# Editing a minibinder against an Elizabethkingia DUF1018 domain-containing protein

Target sequence: MKPQDELKAVFSHRNPIEIACIISGFTAHRTTMIEELTEKEVQDLLNIYKLKQVEKKKDLQQDEKACKSLRSKILAIAEKEGLKEPNSWEKFNDWMLHSSTLKKSLNKYNLSELKQLLKQMHALKTNNRKSAAKPMTAAWWKKGFENINLN

Starting binder: SRFRRMQRNILFIVQELQKLPPEEFEELEDFLDRHVARYDENGNLILVVTEENLKEVQKLAKKYPNAQPIADRLMEVYEEQQQQ

Computed backbone of the complex, before any changes:
Amino acid sequence: MKPQDELKAVFSHRNPIEIACIISGFTAHRTTMIEELTEKEVQDLLNIYKLKQVEKKKDLQQDEKACKSLRSKILAIAEKEGLKEPNSWEKFNDWMLHSSTLKKSLNKYNLSELKQLLKQMHALKTNNRKSAAKPMTAAWWKKGFENINLN
Amino acid sequence: SRFRRMQRNILFIVQELQKLPPEEFEELEDFLDRHVARYDENGNLILVVTEENLKEVQKLAKKYPNAQPIADRLMEVYEEQQQQ
């Protein structure tokens, strides 16, 4: 691949005015055209903008790591609270689609959404612990029987 | 040539864009990209200025006075395109 063609590919998702601004600034306002760059200028721009792509990928990997940590925490709470069985996804996937914050599968939640889902999971855990701590009353026993699958 | 004149107009406009504060730069860049910037048959950046988009850039120059040189150059491009 010719270096100019490679540089065009590196810029392929940028609008043409932005590209013209980059080229103009880099060449001290000599040109806006990639085709008028010297071989050294093309290589220097490739080095700069490929490095920026690597840094952007590194930032996305950090977000993915945070997402994996949040998913693990959500799954741990779900298993402890009975929403997910250890070797089965059917019950958990059903709860995610019908009852979770955004009603979609866990892997479609982004970082911000996972933080909100974790709040839902902690609230569920807290409410379950409060219900278990209530005094033994007739109403409490009736509620318990209605919630129990007696089959 | 017409092509070289167009490239000099683009270079001027880009230089003036780079003098603008970030908010003004982003608004003017977006306007130019969406409404003015085109590619010719060889894939080169050119500007196509219509009466409608010229009126819009004059409004932006009233809002952002430092953009007036850009609006003035686009008027020149428009007038040249009418003579063709």

All structures and binding outcomes here are computed predictions, not measurements.

## E29N

With E29N, predicted affinity was neither raised nor lowered, and the starting design was kept. In the binder's second helix, Glu29 had rested against target Ile17 and Glu18, while Asn29 reached only Ile17. Binder Leu32 lost Ile17, but Asp33 gained a hydrogen bond to its backbone, possibly compensating.

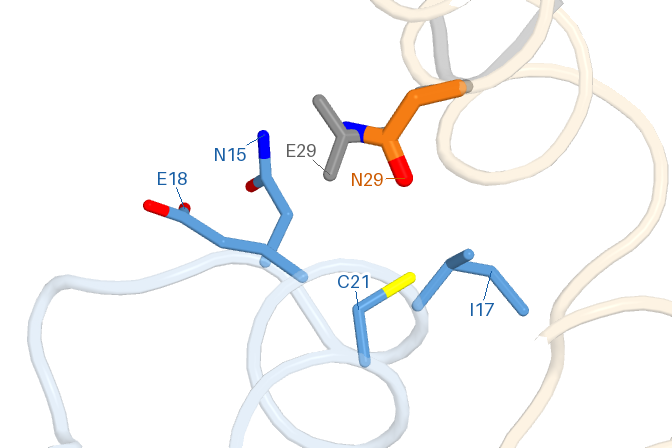
E29N near target Ile17 and Glu18, with the old side chain gray, the new one orange and target residues blue. Each close-up shows one of several predicted models, with close polar atoms joined by dashes; the text counts only contacts that most of the models share.

## A37Y

The binder was modified through A37Y, and its predicted affinity fell sharply. Ala37, on the first strand, had sat against target Ile17. The variant had no reliable pose, suggesting too little room for an aromatic ring.

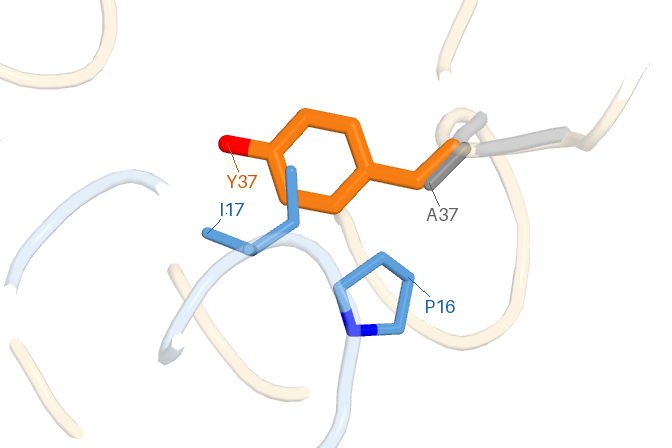
A37Y overlaid on the earlier pose, beside target Pro16 and Ile17.

## L11T

Carrying L11T, the binder was predicted to bind less readily. Leu11, in the first helix, had covered target His29, Arg30, Thr31 and Thr32. The shorter, more polar threonine only grazed His29 and Thr32, apparently leaving this loop poorly covered.

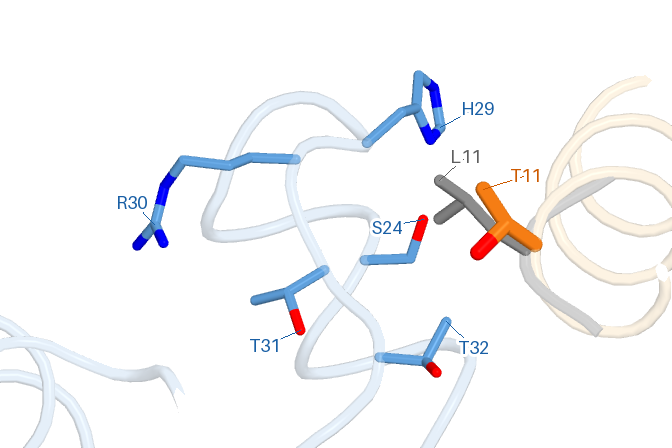
L11T beside the target loop from His29 to Thr32.

## I10V

After I10V, the complex was expected to form about as readily, and the edit was set aside. Both side chains packed from the first helix onto target Thr32, so isoleucine's extra carbon seemed dispensable.

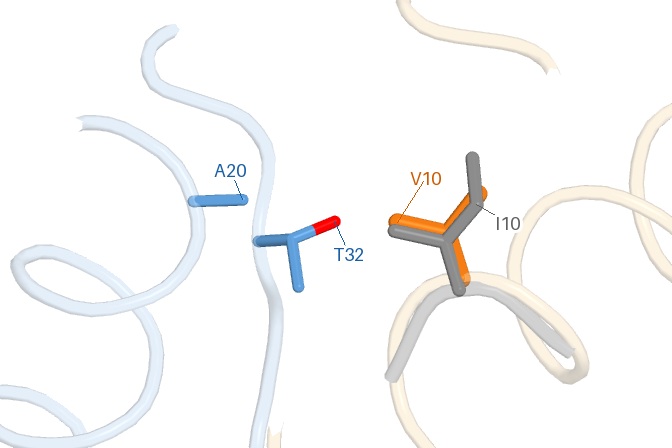
I10V near target Ala20 and Thr32.

## R4Y, L11F and L17M

Binding was modelled for R4Y, L11F and L17M together, which hurt it badly. In the binder's first helix, Arg4 had formed a salt bridge with target Glu36, Leu11 had covered the His29 loop, and Leu17 had brushed target Ile17 and Cys21. No dependable pose emerged. Lost charge pairing or crowding could have contributed, but the edits could not be separated.

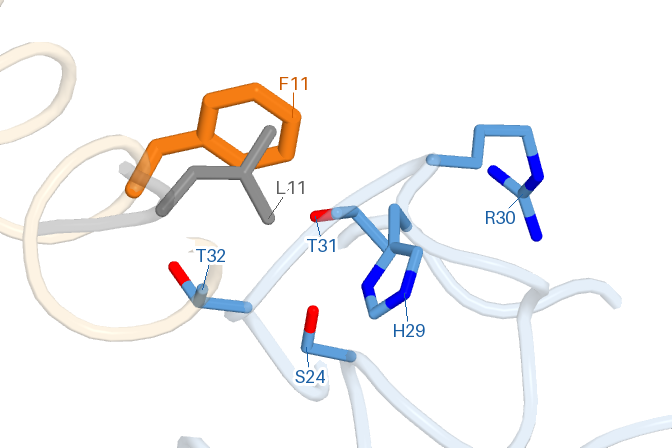
L11F beside target His29, Arg30, Thr31 and Thr32.

## D33N

D33N raised predicted affinity, and this variant became the best design so far. Asp33, in the second helix, had touched target Asn15. Asn33 kept that contact, packed against Ile17 and hydrogen-bonded to its backbone. A neutral amide may settle more easily than a carboxylate near target Glu18. The hydrogen bond alone was an incomplete explanation, since Asp33 had made one in the E29N variant.

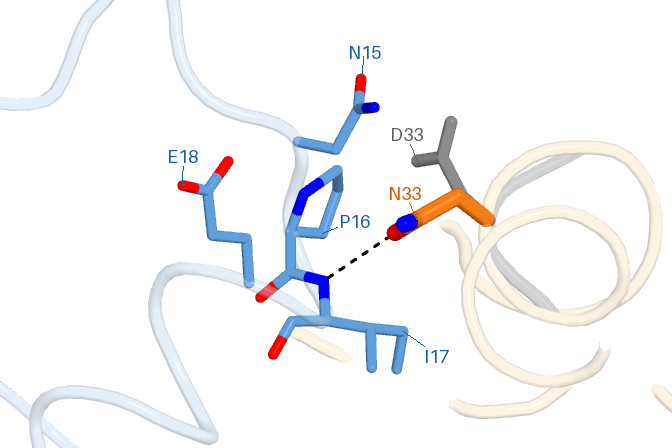
D33N beside target Asn15, Pro16, Ile17 and Glu18.

## E29S

When the binder was modified through E29S, predicted affinity held steady, and Glu29 stayed. In the best design so far, it packed on target Ile17 and Glu18 and hydrogen-bonded to the Glu18 backbone, but also brought two negative charges close. Serine only skimmed Ile17, so relief of repulsion may have offset the lost contacts.

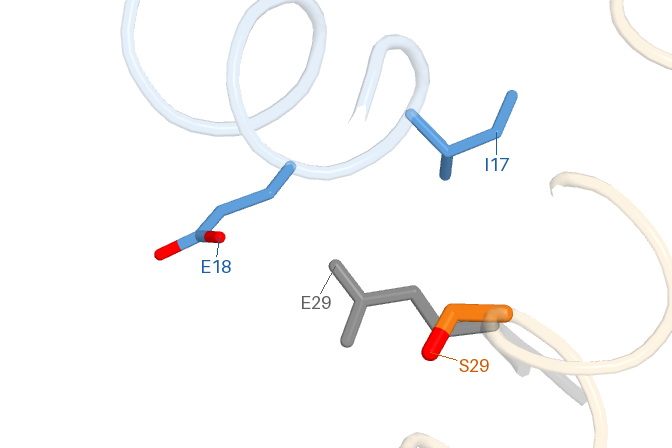
E29S beside target Ile17 and Glu18.

## V14L

With V14L, the binder was predicted to bind far less readily. Leucine still met target Ala20 and Cys21 from the first helix. However, binder Gln7 traded target Met33 for a hydrogen bond to Thr32, binder Ile10 lost Thr32, and binder Leu45 lost target Pro16. The larger side chain probably wedged the surfaces apart.

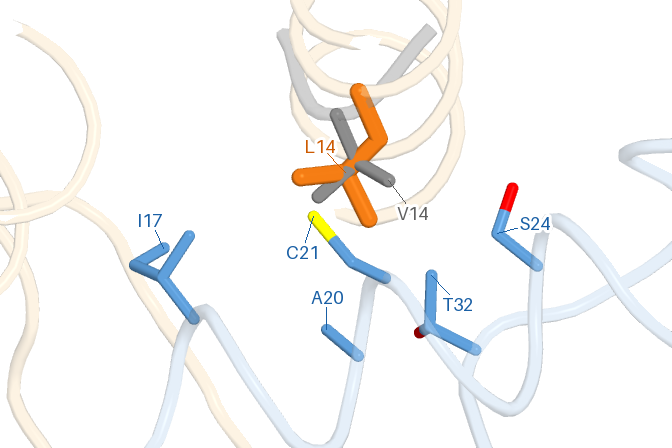
V14L among target Ile17, Ala20, Cys21, Ser24 and Thr32.

## L11S

After L11S, the complex was expected to form less readily. Like threonine, serine made only glancing contact with target His29 and Thr32, supporting the idea that this loop needs leucine's reach and nonpolar surface.

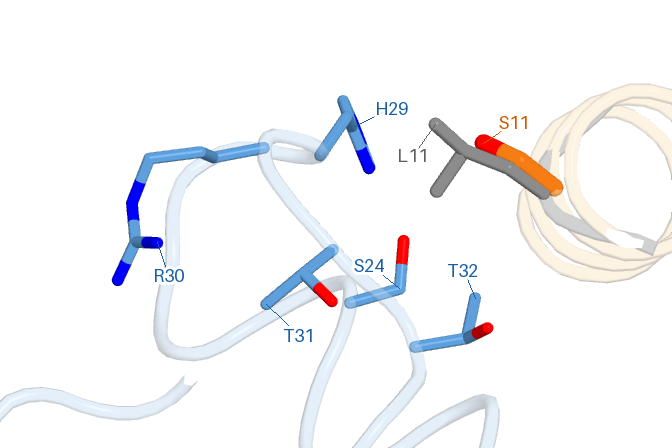
L11S beside the target loop from His29 to Thr32.

## F3L, E29L and N33L

Binding was modelled for F3L, E29L and N33L, which together weakened it greatly. In the first helix, Leu3 lost phenylalanine's contact with target Met33, and Ile10 left target Thr32. Leu29 retained only target Ile17. Leu33 touched target Asn15, Pro16 and Ile17, but neither Leu29 nor Leu33 kept its predecessor's backbone hydrogen bond. No single loss could be blamed.

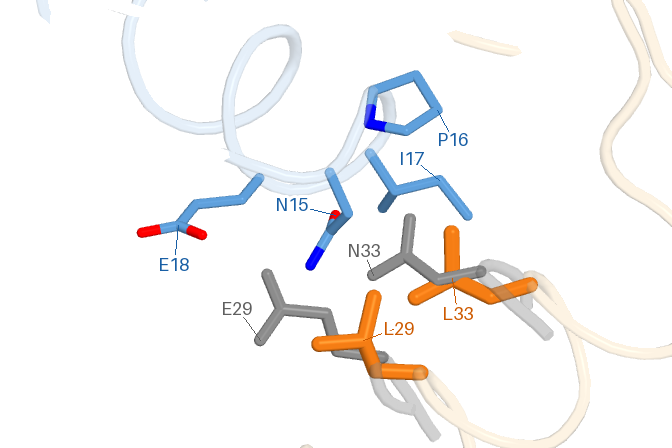
N33L and E29L beside target Asn15 through Glu18.

## V14E, Q15L and Y39I

Combining V14E, Q15L and Y39I lowered predicted affinity steeply. Binder Val14 had contacted target Ala20 and Cys21, its neighbor Gln15 target His29, and first-strand Tyr39 target Pro16. The variant could not be placed with confidence. Burying a charge at position 14 was a plausible cause, though not an isolated one.

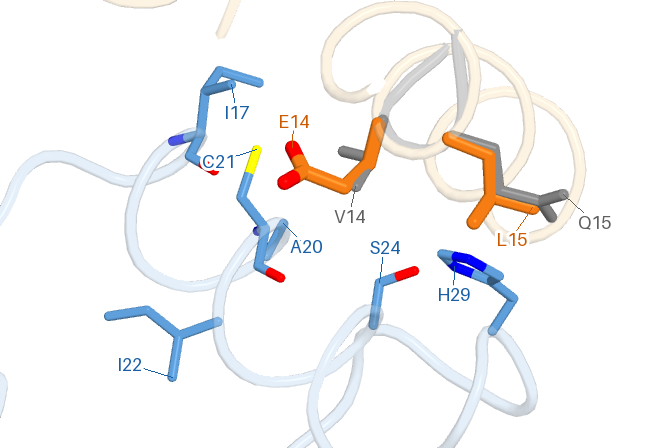
V14E and Q15L overlaid on the earlier pose, near target Ala20, Cys21 and His29.

## L45Q

The binder was altered through L45Q, and its predicted affinity dropped a long way. Leu45, on the second strand, had packed against target Pro16. Glutamine kept that contact and added a hydrogen bond to the proline's backbone. The contacts did not explain the drop, though a polar amide may be costly beside this nonpolar ring.

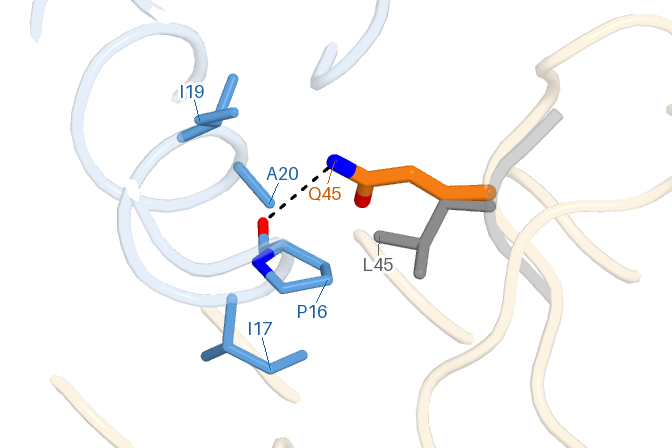
L45Q near target Pro16, Ile17, Ile19 and Ala20.

## Q18V

Carrying Q18V, the binder was predicted to bind much as before, and the edit was not retained. Gln18, late in the first helix, had packed on target Cys21 and hydrogen-bonded to its backbone. Valine only brushed Cys21 and target His29, suggesting that the glutamine had contributed little.

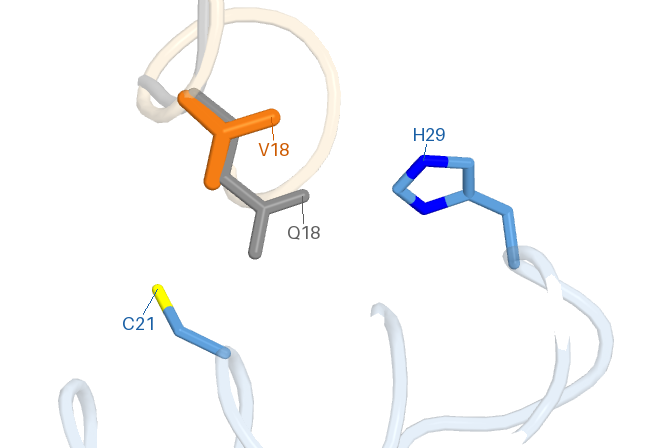
Q18V near target Cys21 and His29, with the old binder overlaid on the new pose.

## Q15E, N33M and A37L

After Q15E, N33M and A37L, the complex was expected to form far less readily. Glu15 still met target His29. Met33 spread over target Asn15, Pro16 and Ile17 without asparagine's hydrogen bond, while Leu37 kept Ile17 but lost Pro16. Binder Glu29 moved its hydrogen bond from target Glu18 to Asn15, and binder Ile10 lost target Thr32. Added bulk may have disturbed the fit, but each edit's share was unclear.

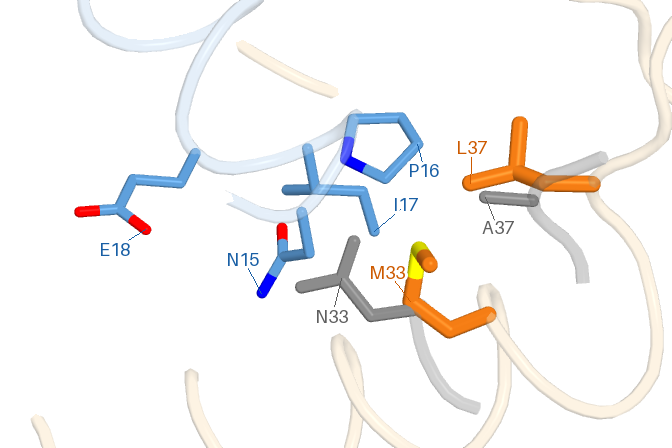
N33M and A37L beside target Asn15 through Glu18.

## Q18F, E41K and Q58E

Binding was modelled for Q18F, E41K and Q58E, which together helped it, and all three entered the best design so far. Where Gln18 had held only target Cys21, Phe18 packed against Cys21, Gly25, His29, Asn93, Asp94 and Leu97, and its backbone hydrogen-bonded to Asn93. Binder Val14 also gained target Thr32. Binder positions 41, in a loop, and 58, in the third helix, made no lasting target contact before or after. The ring's bridging of separate target segments was the likeliest explanation, although it was not tested alone.

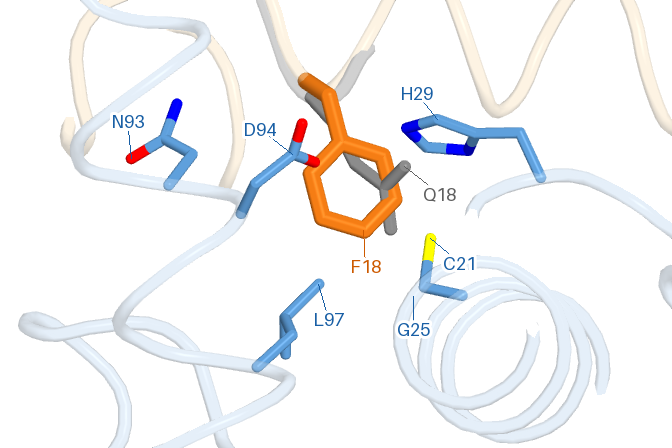
Q18F among target Cys21, Gly25, His29, Asn93, Asp94 and Leu97, with the old binder overlaid on the new pose.

## Q15E, F18Q and E29A

Together, Q15E, F18Q and E29A lowered predicted affinity and were not kept. Glu15 maintained contact with target His29, but Gln18 fell back to target Cys21 alone. Ala29 gave up glutamate's contacts with target Glu18 and a salt bridge to target Lys108 present in the best design so far. The result fitted a role for Phe18 without proving it.

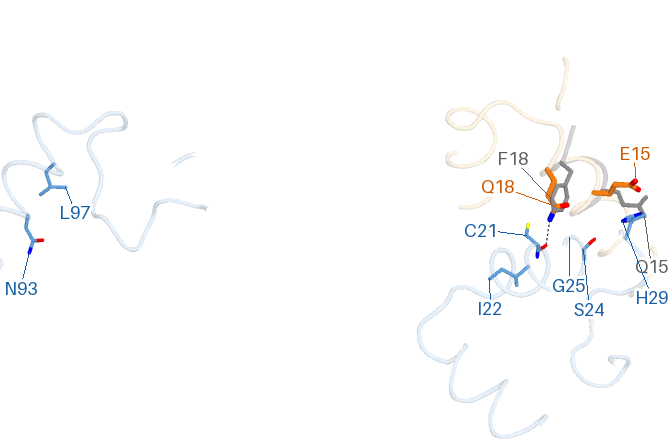
F18Q and Q15E near target Cys21, Gly25, His29, Asn93 and Leu97.

## K19Y, Y39M and L45F

The binder was modified through K19Y, Y39M and L45F, and its predicted affinity fell heavily. In the first helix, Tyr19 lost lysine's contact with target Glu90, while Met39 lost tyrosine's contact with target Pro16. Phe45 extended from Pro16 to target Ile17 and Ala20, but the pose shifted and binder Ala37 left Ile17. The larger ring may have displaced the strands, though the other edits could also have mattered.

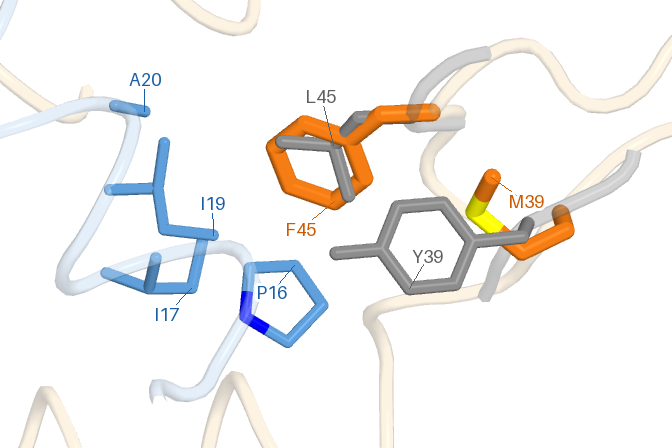
L45F and Y39M near target Pro16, Ile17, Ile19 and Ala20.

## What the target wants from a binder

The best design overall carried Q18F, D33N, E41K and Q58E. It had a confidently modelled interface and was predicted to bind far better than the start.

Final binder: SRFRRMQRNILFIVQELFKLPPEEFEELEDFLNRHVARYDKNGNLILVVTEENLKEVEKLAKKYPNAQPIADRLMEVYEEQQQQ

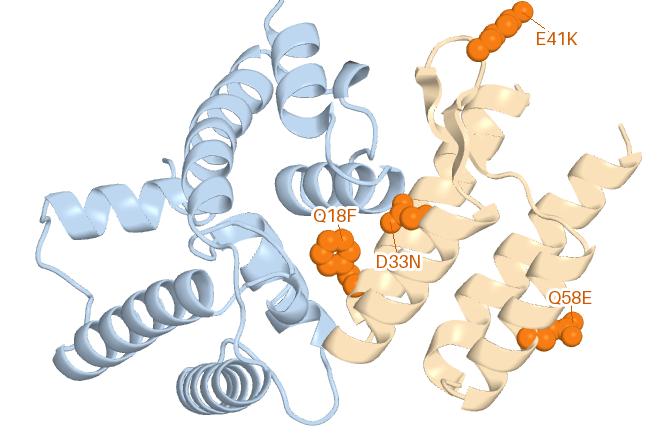
The final complex, with the target pale blue, the binder pale orange and side chains that differ from the start as orange spheres.

The predictions favored closely fitted nonpolar side chains: leucine at binder position 11 over the target's His29 loop, valine at 14 against Ala20 and Cys21, alanine at 37 against Ile17, and leucine at 45 against Pro16. They also favored neutral, hydrogen-bonding asparagine at 33 and, on evidence from combined edits, phenylalanine at 18 reaching toward target Asn93 and Leu97. Binder Phe3, Arg4, Lys19 and Tyr39 made contacts of untested individual value, while positions 10 and 29 tolerated the smaller residues tried alone.

The predictions argued against added bulk at binder positions 14 and 37, small polar residues at 11, and glutamine at 45, even with its extra hydrogen bond.